The target is a MoaD/ThiS family protein from Xanthomonadaceae.

Target sequence: MDRKEDGAAASAPSLADVVVLIPSGLRRFTGQAGSVDVQAETVGQALRLISDQYPLLRTQMFAGDQQLRRFINVFLNSKDIRFLQQEQTPLRPQDVITILPAIAGG

Starting binder sequence: SEEEIEARIESLEEMIRFFLRRKRESFREGRRLIRAARDDPEEYEELEEEFDDMREDWEKVERIHVRQYRREQRRLRRLLQ

Predicted structure:
Amino acid sequence: MDRKEDGAAASAPSLADVVVLIPSGLRRFTGQAGSVDVQAETVGQALRLISDQYPLLRTQMFAGDQQLRRFINVFLNSKDIRFLQQEQTPLRPQDVITILPAIAGG
Amino acid sequence: SEEEIEARIESLEEMIRFFLRRKRESFREGRRLIRAARDDPEEYEELEEEFDDMREDWEKVERIHVRQYRREQRRLRRLLQ
């Protein structure tokens, strides 16, 4: 049992159970799954976990190993992460991540 | 306070505008890619299918999330009356 860390600086356990919604245009890369449950600390970690699970999805979302494609849009609870902390945006339990891609061109 | 309510309404408006701008940019880029593939029928058809899928996804997110923002704005505006 982790003692609750109630300080203002917040050092609480940071793994959160969240849902990543897979857009219909990308479901052919996730075996037609419309959502994926993951446990992660940040948006970036969640995206990497689903990309590790679905390698073909990875090529649609990332340029190289670490850089999200510029035209991939990611929302955390309806707010574009560009208004937050980008991939470092912390997650909370029951958060919903939505991926909206640009056309990949094949 | 009324100032806090007005600031929240404006913040929601900024999020809506940003969402719609990104949608427009994504659709414009998609149409550009389709147009560039006009001389390759297989690629053209594949891109058309991807575009339709992308459009459905954007419209679904808009329906769920942007409407929630607008609904909250209406609620907040009633508090100002």
């Amino acid at each position: 049992m982790d003692r609750k860390e109630d300080g203002a600086a917040a050092s609480a356990p940071s793994l959160a159970d969240v849902v990543v919604l897979i857009p219909s245009g990308l479901r052919r890369f996730t075996g037609q799954a419309g959502s994926v449950d993951v446990q992660a600390e940040t948006v970036g970690q969640a995206l990497r976990l689903i990309s590790d699970q679905y390698p073909l999805l990875r090529t649609q979302m990332f340029a190289g190993d670490q850089q999200l494609r510029r035209f991939i849009n990611v929302f955390l609870n309806s707010k574009d992460i560009r208004f937050l902390q980008q991939e470092q945006t912390p997650l909370r339990p029951q958060d919903v991540i939505t991926i909206l891609p640009a056309i990949a061109g094949g | 306070s009324e100032e806090e309510i007005e600031a929240r309404i404006e913040s929601l408006e900024e999020m809506i505008r940003f969402f719609l701008r990104r949608k427009r940019e994504s659709f414009r880029e998609g149409r550009r890619l389709i147009r560039a593939a006009r001389d390759d029928p297989e690629e053209y058809e594949e891109l058309e299918e991807e575009f339709d899928d992308m459009r459905e996804d954007w419209e679904k997110v808009e329906r769920i999330h942007v409407r929630q923002y607008r609904r909250e704005q209406r609620r907040l505006r009633r508090l100002l009356q």

Every structure and binding outcome here is predicted from a modelled interface, not measured.

## Variant 1

Binder Arg22 hydrogen-bonds to target Asn73 and lies near the like-charged target Arg82; binder Glu56 has no steady contact. True or false: R22A with E56V would cost some predicted binding?

Prediction: True, binding drops, and the starting design remains the running best. The variant cannot be placed reliably on the target, but losing the hydrogen bond may outweigh any relief from charge repulsion.

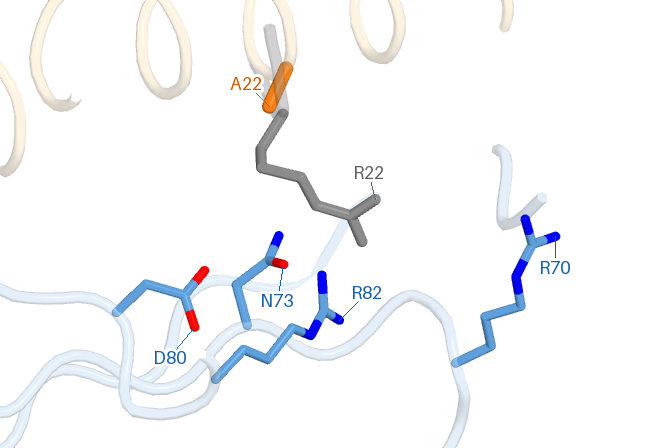
R22A, with the old side chain gray, the new one orange, and target Arg70, Asn73, Asp80 and Arg82 blue. Here and below, any dashes link polar atoms that lie close in one sampled model; the discussion ignores those that don't recur across predictions.

## Variant 2

In the binder's second helix, Asp57 rests against target Pro23 and Ser24, hydrogen-bonding to the Ser24 side chain and the backbone of Ser24 and Gly25. Binder Trp58 touches target Asn73 and Leu100. After D57M and W58A, does predicted binding go down?

Prediction: Yes, it goes down. The new contacts are uncertain. Methionine cannot reproduce aspartate's hydrogen bonds and alanine lacks tryptophan's broad ring, so either mutation could be responsible.

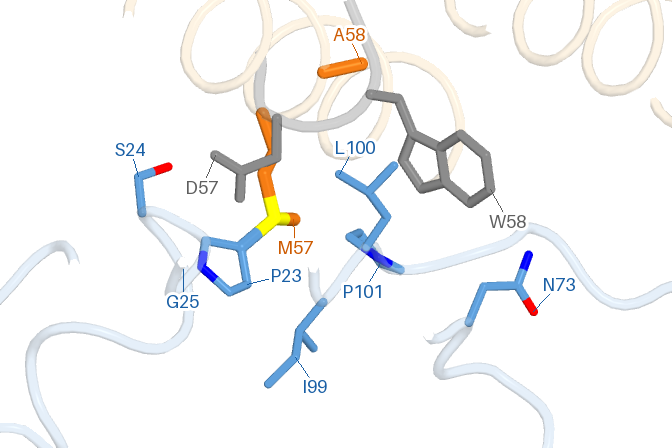
D57M and W58A beside target Pro23, Ser24, Gly25, Asn73 and Leu100.

## Variant 3

Binder Glu14, in the first helix, grazes target Phe83, while Glu46, in the second, has no lasting contact. Would E14V with E46G be predicted to bind more weakly than the running best, or more strongly?

Prediction: Probably neither; they are roughly equal, and the mutations are not kept. Both glutamates seem dispensable, although the modelled arrangement is unreliable.

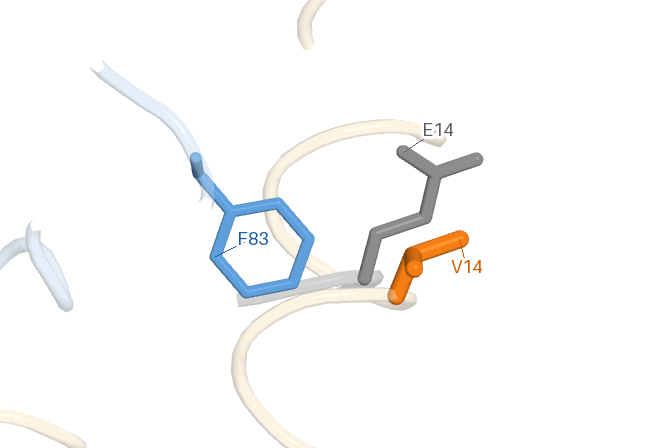
E14V beside target Phe83.

## Variant 4

Binder Glu14 brushes target Phe83, and binder Asp57 hydrogen-bonds to the target's Ser24–Gly25 loop. How do E14T and D57T alter the way the binder recognises the target?

Prediction: Recognition worsens, and no dependable structure emerges. Since position 14 tolerates valine, D57T is the likelier cause: threonine is polar but has no carboxylate to offer the loop.

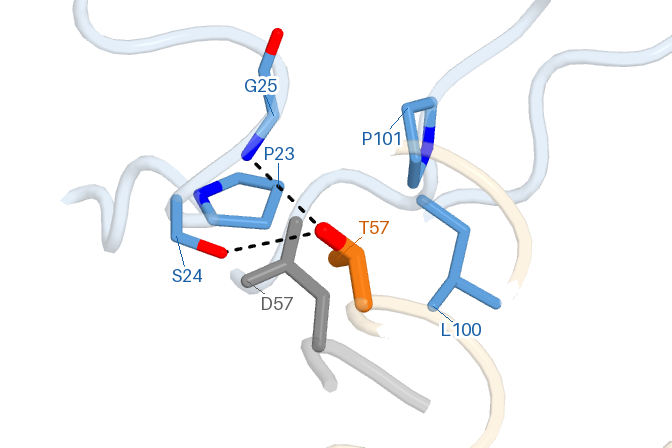
D57T beside target Pro23, Ser24 and Gly25.

## Variant 5

On the binder's second helix, Phe51 leans against target Ile103, while Glu43 has no regular partner on the target. True or false: E43K with F51L would cost some predicted binding?

Prediction: False; binding is retained, though the running best stays the same. Binder Lys43 makes no steady contact, and Leu51 still meets target Ile103. This suggests that a hydrophobic side chain suffices there without an aromatic ring.

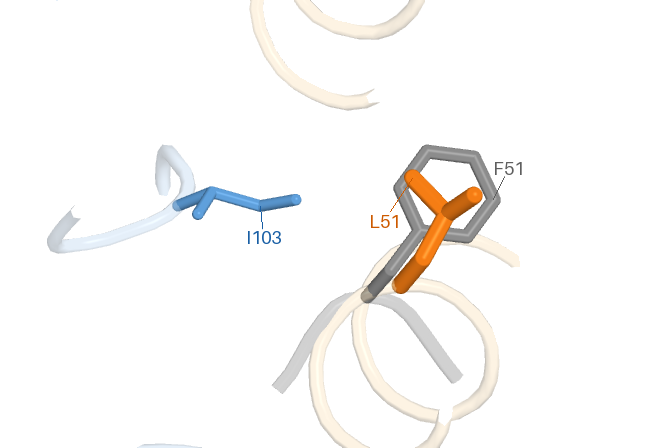
F51L beside target Ile103.

## Variant 6

Binder Val61 sits against target Leu100, whereas binder Glu43 makes no consistent contact. After E43F and V61K, does predicted binding fall?

Prediction: Yes, it falls. How this variant docks is unclear, but lysine would bring a charge against a nonpolar leucine, making V61K the more plausible cause.

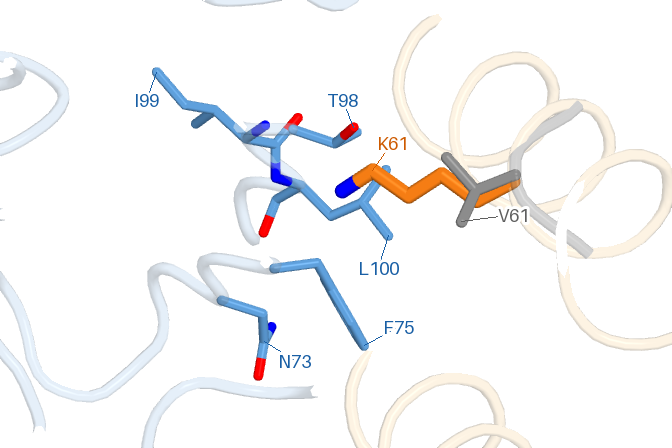
V61K laid onto the running best's pose, near target Phe75, Thr98 and Leu100.

## Variant 7

Binder Glu56 does not steadily touch the target, but its neighbour Asp57 holds the target's Ser24 loop. Would E56P with D57E be expected to bind more weakly than the running best, or more strongly?

Prediction: More weakly, most likely. With no trustworthy pose, two explanations remain open: proline may disrupt the helix, and glutamate may carry its carboxylate too far to fit the loop.

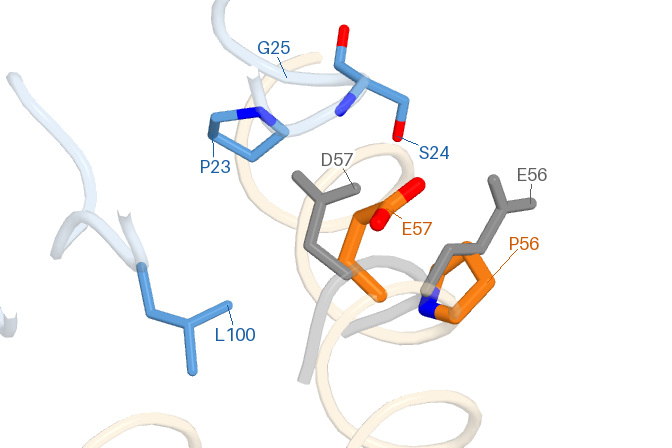
D57E and E56P laid onto the running best's pose, near target Pro23, Ser24 and Gly25.

## Variant 8

Binder Phe19, in the first helix, meets target Phe75, and binder Asp57 bonds to target Ser24 and Gly25. How do F19I and D57M alter recognition?

Prediction: Recognition worsens. The contacts cannot be assigned with confidence, but giving up either an aromatic pairing or the loop's hydrogen bonds could explain the decline.

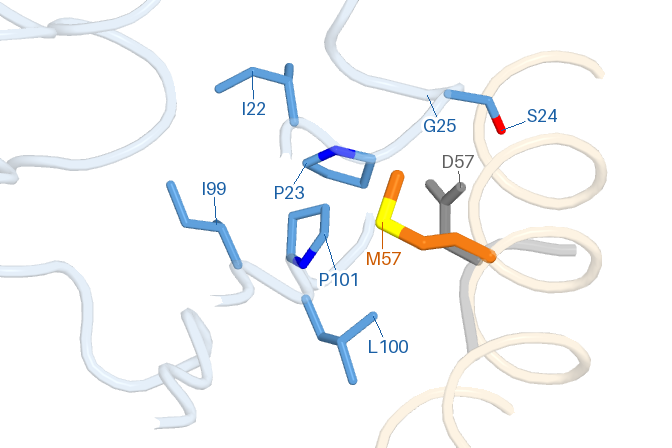
D57M laid onto the running best's pose, near target Pro23, Ser24 and Leu100.

## Variant 9

Binder Glu46 lacks a stable contact, while binder Asp57 engages the backbone of target Ser24 and Gly25. True or false: E46K with D57R would cost some predicted binding?

Prediction: True, some binding is lost, and the geometry is unresolved. Arginine is long and donates hydrogen bonds, so it probably suits backbone NH groups poorly. E46K may also contribute.

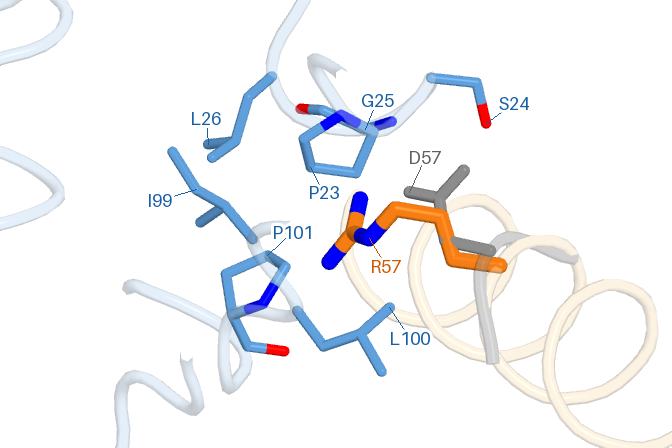
D57R laid onto the running best's pose, near target Ser24, Gly25 and Leu26.

## Variant 10

Binder Glu14 lightly touches target Phe83, and binder Asp57 nestles against target Pro23 and Ser24. After E14N and D57E, does predicted binding go down?

Prediction: Yes, it goes down, with no reliable pose. Here D57E comes without a proline, and its partner mutation is at a tolerant position. Negative charge alone therefore seems insufficient at position 57; length probably matters too.

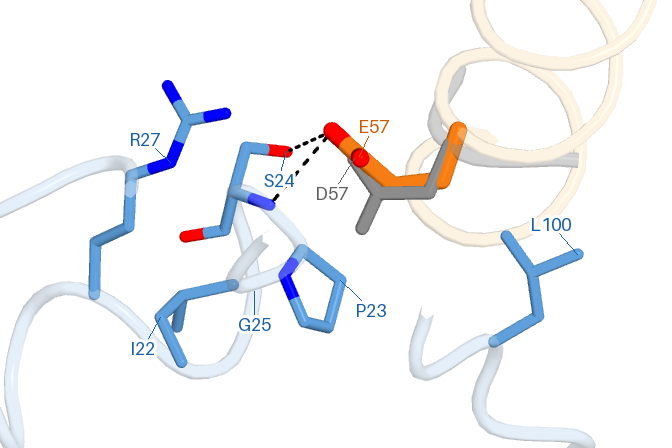
D57E beside target Pro23, Ser24, Gly25 and Arg27.

## Variant 11

In the binder's second helix, Leu47 skims target Ile103 and Gly105, while Met54 lies against target Ala102 and Ile103. Would L47I with M54R give weaker or stronger predicted binding?

Prediction: Weaker, most likely. The new interface is uncertain, but L47I is conservative, whereas M54R puts a charge against a hydrophobic stretch and seems the greater disturbance.

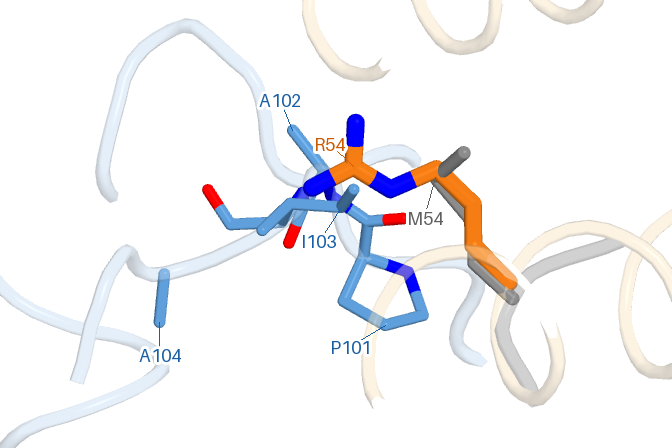
M54R laid onto the running best's pose, near target Pro101, Ala102, Ile103 and Ala104.

## Variant 12

Binder Phe51 contacts target Ile103, and binder Asp57 hydrogen-bonds to the target's Ser24 loop. How do F51G and D57S change recognition?

Prediction: Recognition worsens, and the binder's placement is doubtful. Glycine removes a hydrophobic side chain and may loosen the helix, while serine probably cannot replace aspartate's bonds. Their effects cannot be separated.

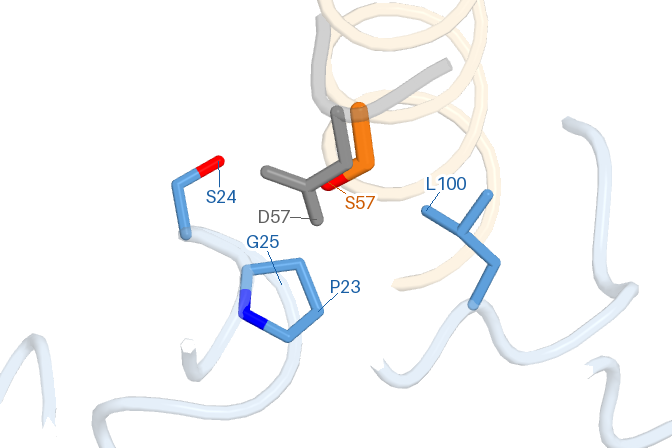
D57S beside target Pro23, Ser24 and Gly25.

## Variant 13

Binder Gly30, in the first helix, only just reaches target Ile103, and binder Glu46 has no steady contact. True or false: G30I with E46Y would cost some predicted binding?

Prediction: True, binding declines. No firm structure shows why. Isoleucine may crowd target Ile103 where glycine leaves room, though the tyrosine could also play a part.

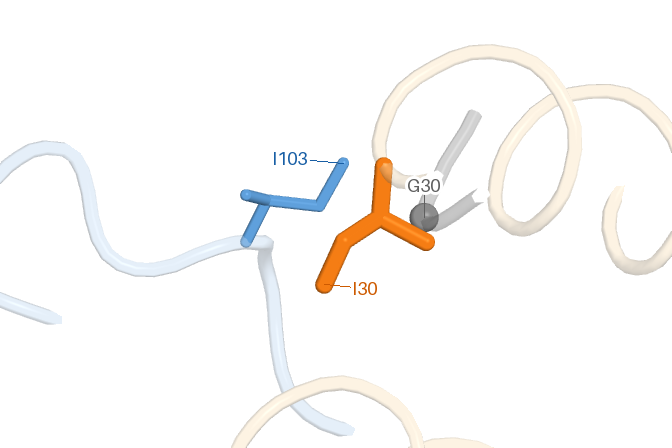
G30I beside target Ile103.

## Variant 14

Binder Tyr69 touches target Ser78 and hydrogen-bonds to the backbone of Ser78 and Lys79; binder Glu14 grazes target Phe83. After E14Q and Y69M, does predicted binding drop?

Prediction: No, it stays about level, and the starting design is still the running best. Methionine has no hydroxyl, so the tyrosine's bonds may be dispensable, but the pose is too uncertain to explain the result.

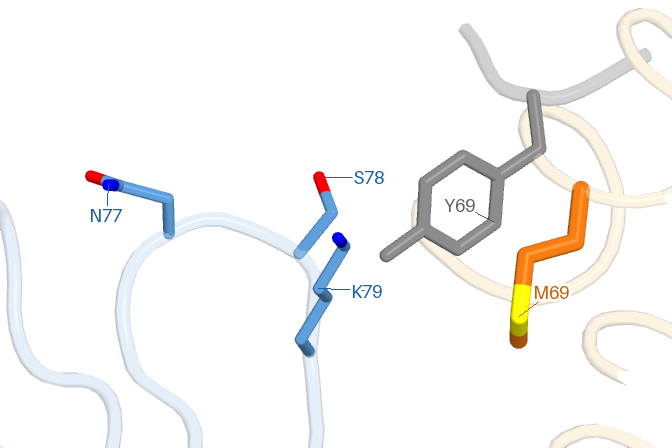
Y69M beside target Asn77, Ser78 and Lys79.

## Variant 15

Binder Leu47 brushes target Ile103 and Gly105, while binder Asp57 bonds to target Ser24 and Gly25. Would L47F with D57K be predicted to bind more weakly or more strongly?

Prediction: More weakly, most likely, with no dependable view of the contacts. Lysine reverses the charge and lengthens the side chain facing the loop, a likely mismatch, although the bulkier Phe47 could contribute.

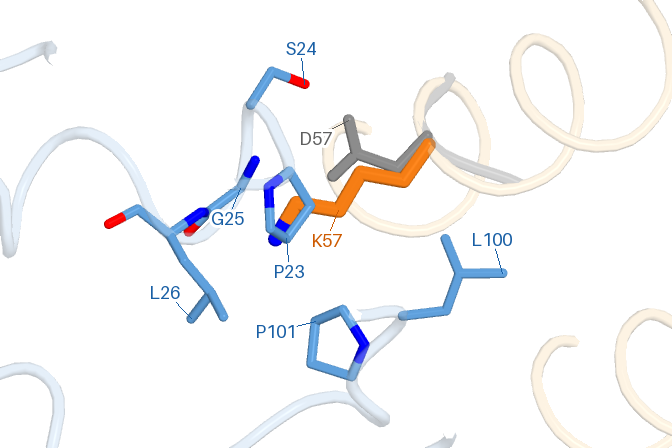
D57K laid onto the running best's pose, near target Pro23, Ser24 and Gly25.

## Variant 16

In the binder's second helix, His65 touches and hydrogen-bonds to target Ser78, while Pro41 has no lasting contact. How do P41D and H65F alter recognition?

Prediction: Recognition improves greatly, and both mutations enter the new running best. Binder Phe65 loses the hydrogen bond but fits against target Phe75 and Thr98 as well as Ser78. Elsewhere, binder Phe19 gains contact with target Leu100, and binder Glu29 with target Phe71.

The phenyl ring probably covers nonpolar surface on the target's strands better than the more polar histidine. Binder Asp41 makes no steady contact, but replacing proline could affect the helix, so H65F cannot take sole credit.

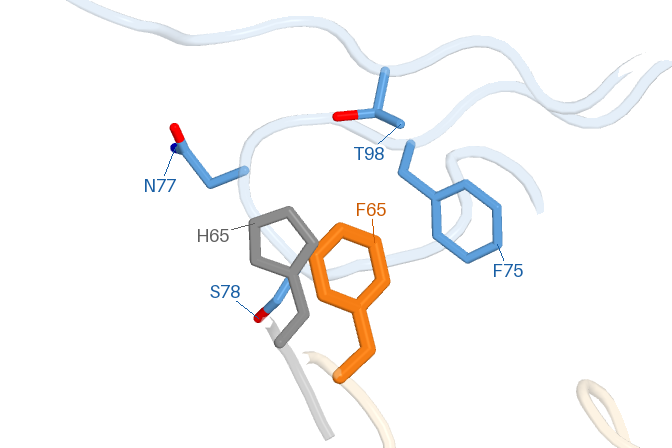
H65F beside target Phe75, Asn77, Ser78 and Thr98.

## Variant 17

Binder Asp53 rests against target Gly25, and binder Phe65 against target Phe75, Ser78 and Thr98. True or false: D53N with F65M would cost the running best some predicted binding?

Prediction: True, and the loss is large, so neither mutation is kept. Binder Asn53 still meets target Gly25, but binder Met65 merely grazes target Ser78. Packing also disappears between binder Asp57 and target Pro101, and between binder Tyr69 and target Ser78. The flat ring probably matters beyond being hydrophobic, although the lost charge at position 53 may count too.

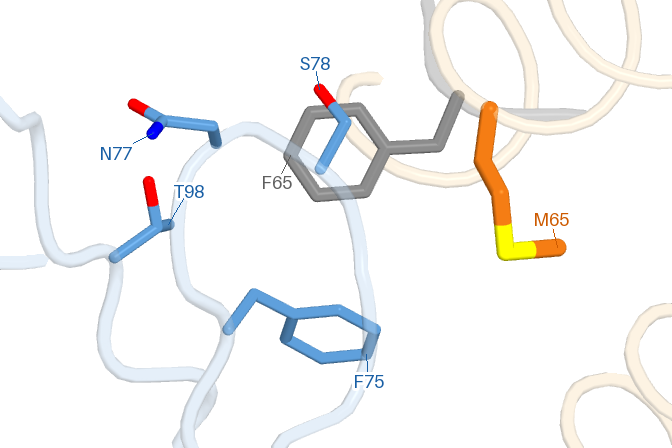
F65M beside target Phe75, Asn77, Ser78 and Thr98.

## Variant 18

Neither Ser11 nor Leu20, both in the binder's first helix, steadily touches the target. After S11E and L20F, does predicted binding go down?

Prediction: No, it goes up instead, and both mutations are carried forward. Binder Glu11 forms a salt bridge with target Lys79, while binder Phe20 has no regular contact. Binder Phe19 loses its contact with target Leu100, and binder Trp58 loses a hydrogen bond to the backbone of target Pro101. The new charge pair plausibly outweighs these losses, though Phe20 might help indirectly.

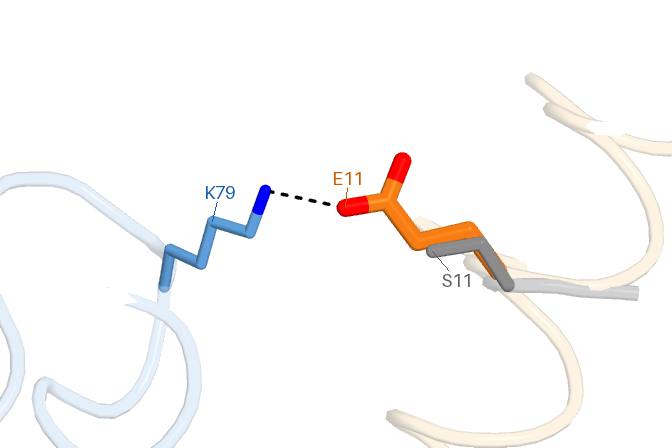
S11E beside target Lys79.

## What does this target want from a binder?

The overall best is variant 18, which carries S11E, L20F, P41D and H65F. It is predicted to bind far better than the starting design, and its interface is modelled with confidence.

Final binder sequence: SEEEIEARIEELEEMIRFFFRRKRESFREGRRLIRAARDDDEEYEELEEEFDDMREDWEKVERIFVRQYRREQRRLRRLLQ

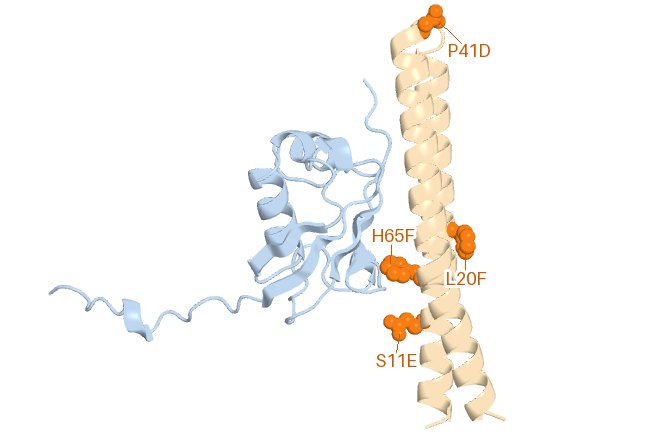
The final complex, with the target pale blue, the binder pale orange and the side chains that differ from the start as orange spheres.

The predictions favor phenylalanine at binder position 65, covering target Phe75, Ser78 and Thr98, and glutamate at position 11, pairing with target Lys79. They also favor keeping binder Asp57, whose short side chain hydrogen-bonds to the target's Ser24–Gly25 loop. Every variant replacing it fares worse, even with glutamate. Because all mutations come in pairs, these preferences are inferences.

Around those positions, the models favor hydrophobic packing: binder Met15 and Phe18 against target Phe83, binder Phe19 against target Phe75, binder Trp58 and Val61 against target Leu100, and binder Leu33, Phe51 and Met54 against target Ile103. Binder Arg22, bonded to target Asn73, also appears worth keeping. Leucine seems acceptable at binder position 51, and positions 14, 43, 46 and 69 each tolerate at least one substitution.

Within the binder, the predictions argue against positive charges at 54 and 61 and against methionine at 65. More tentatively, they disfavor bulk at 30, alanine at 58, and helix-weakening residues such as glycine at 51 or proline at 56.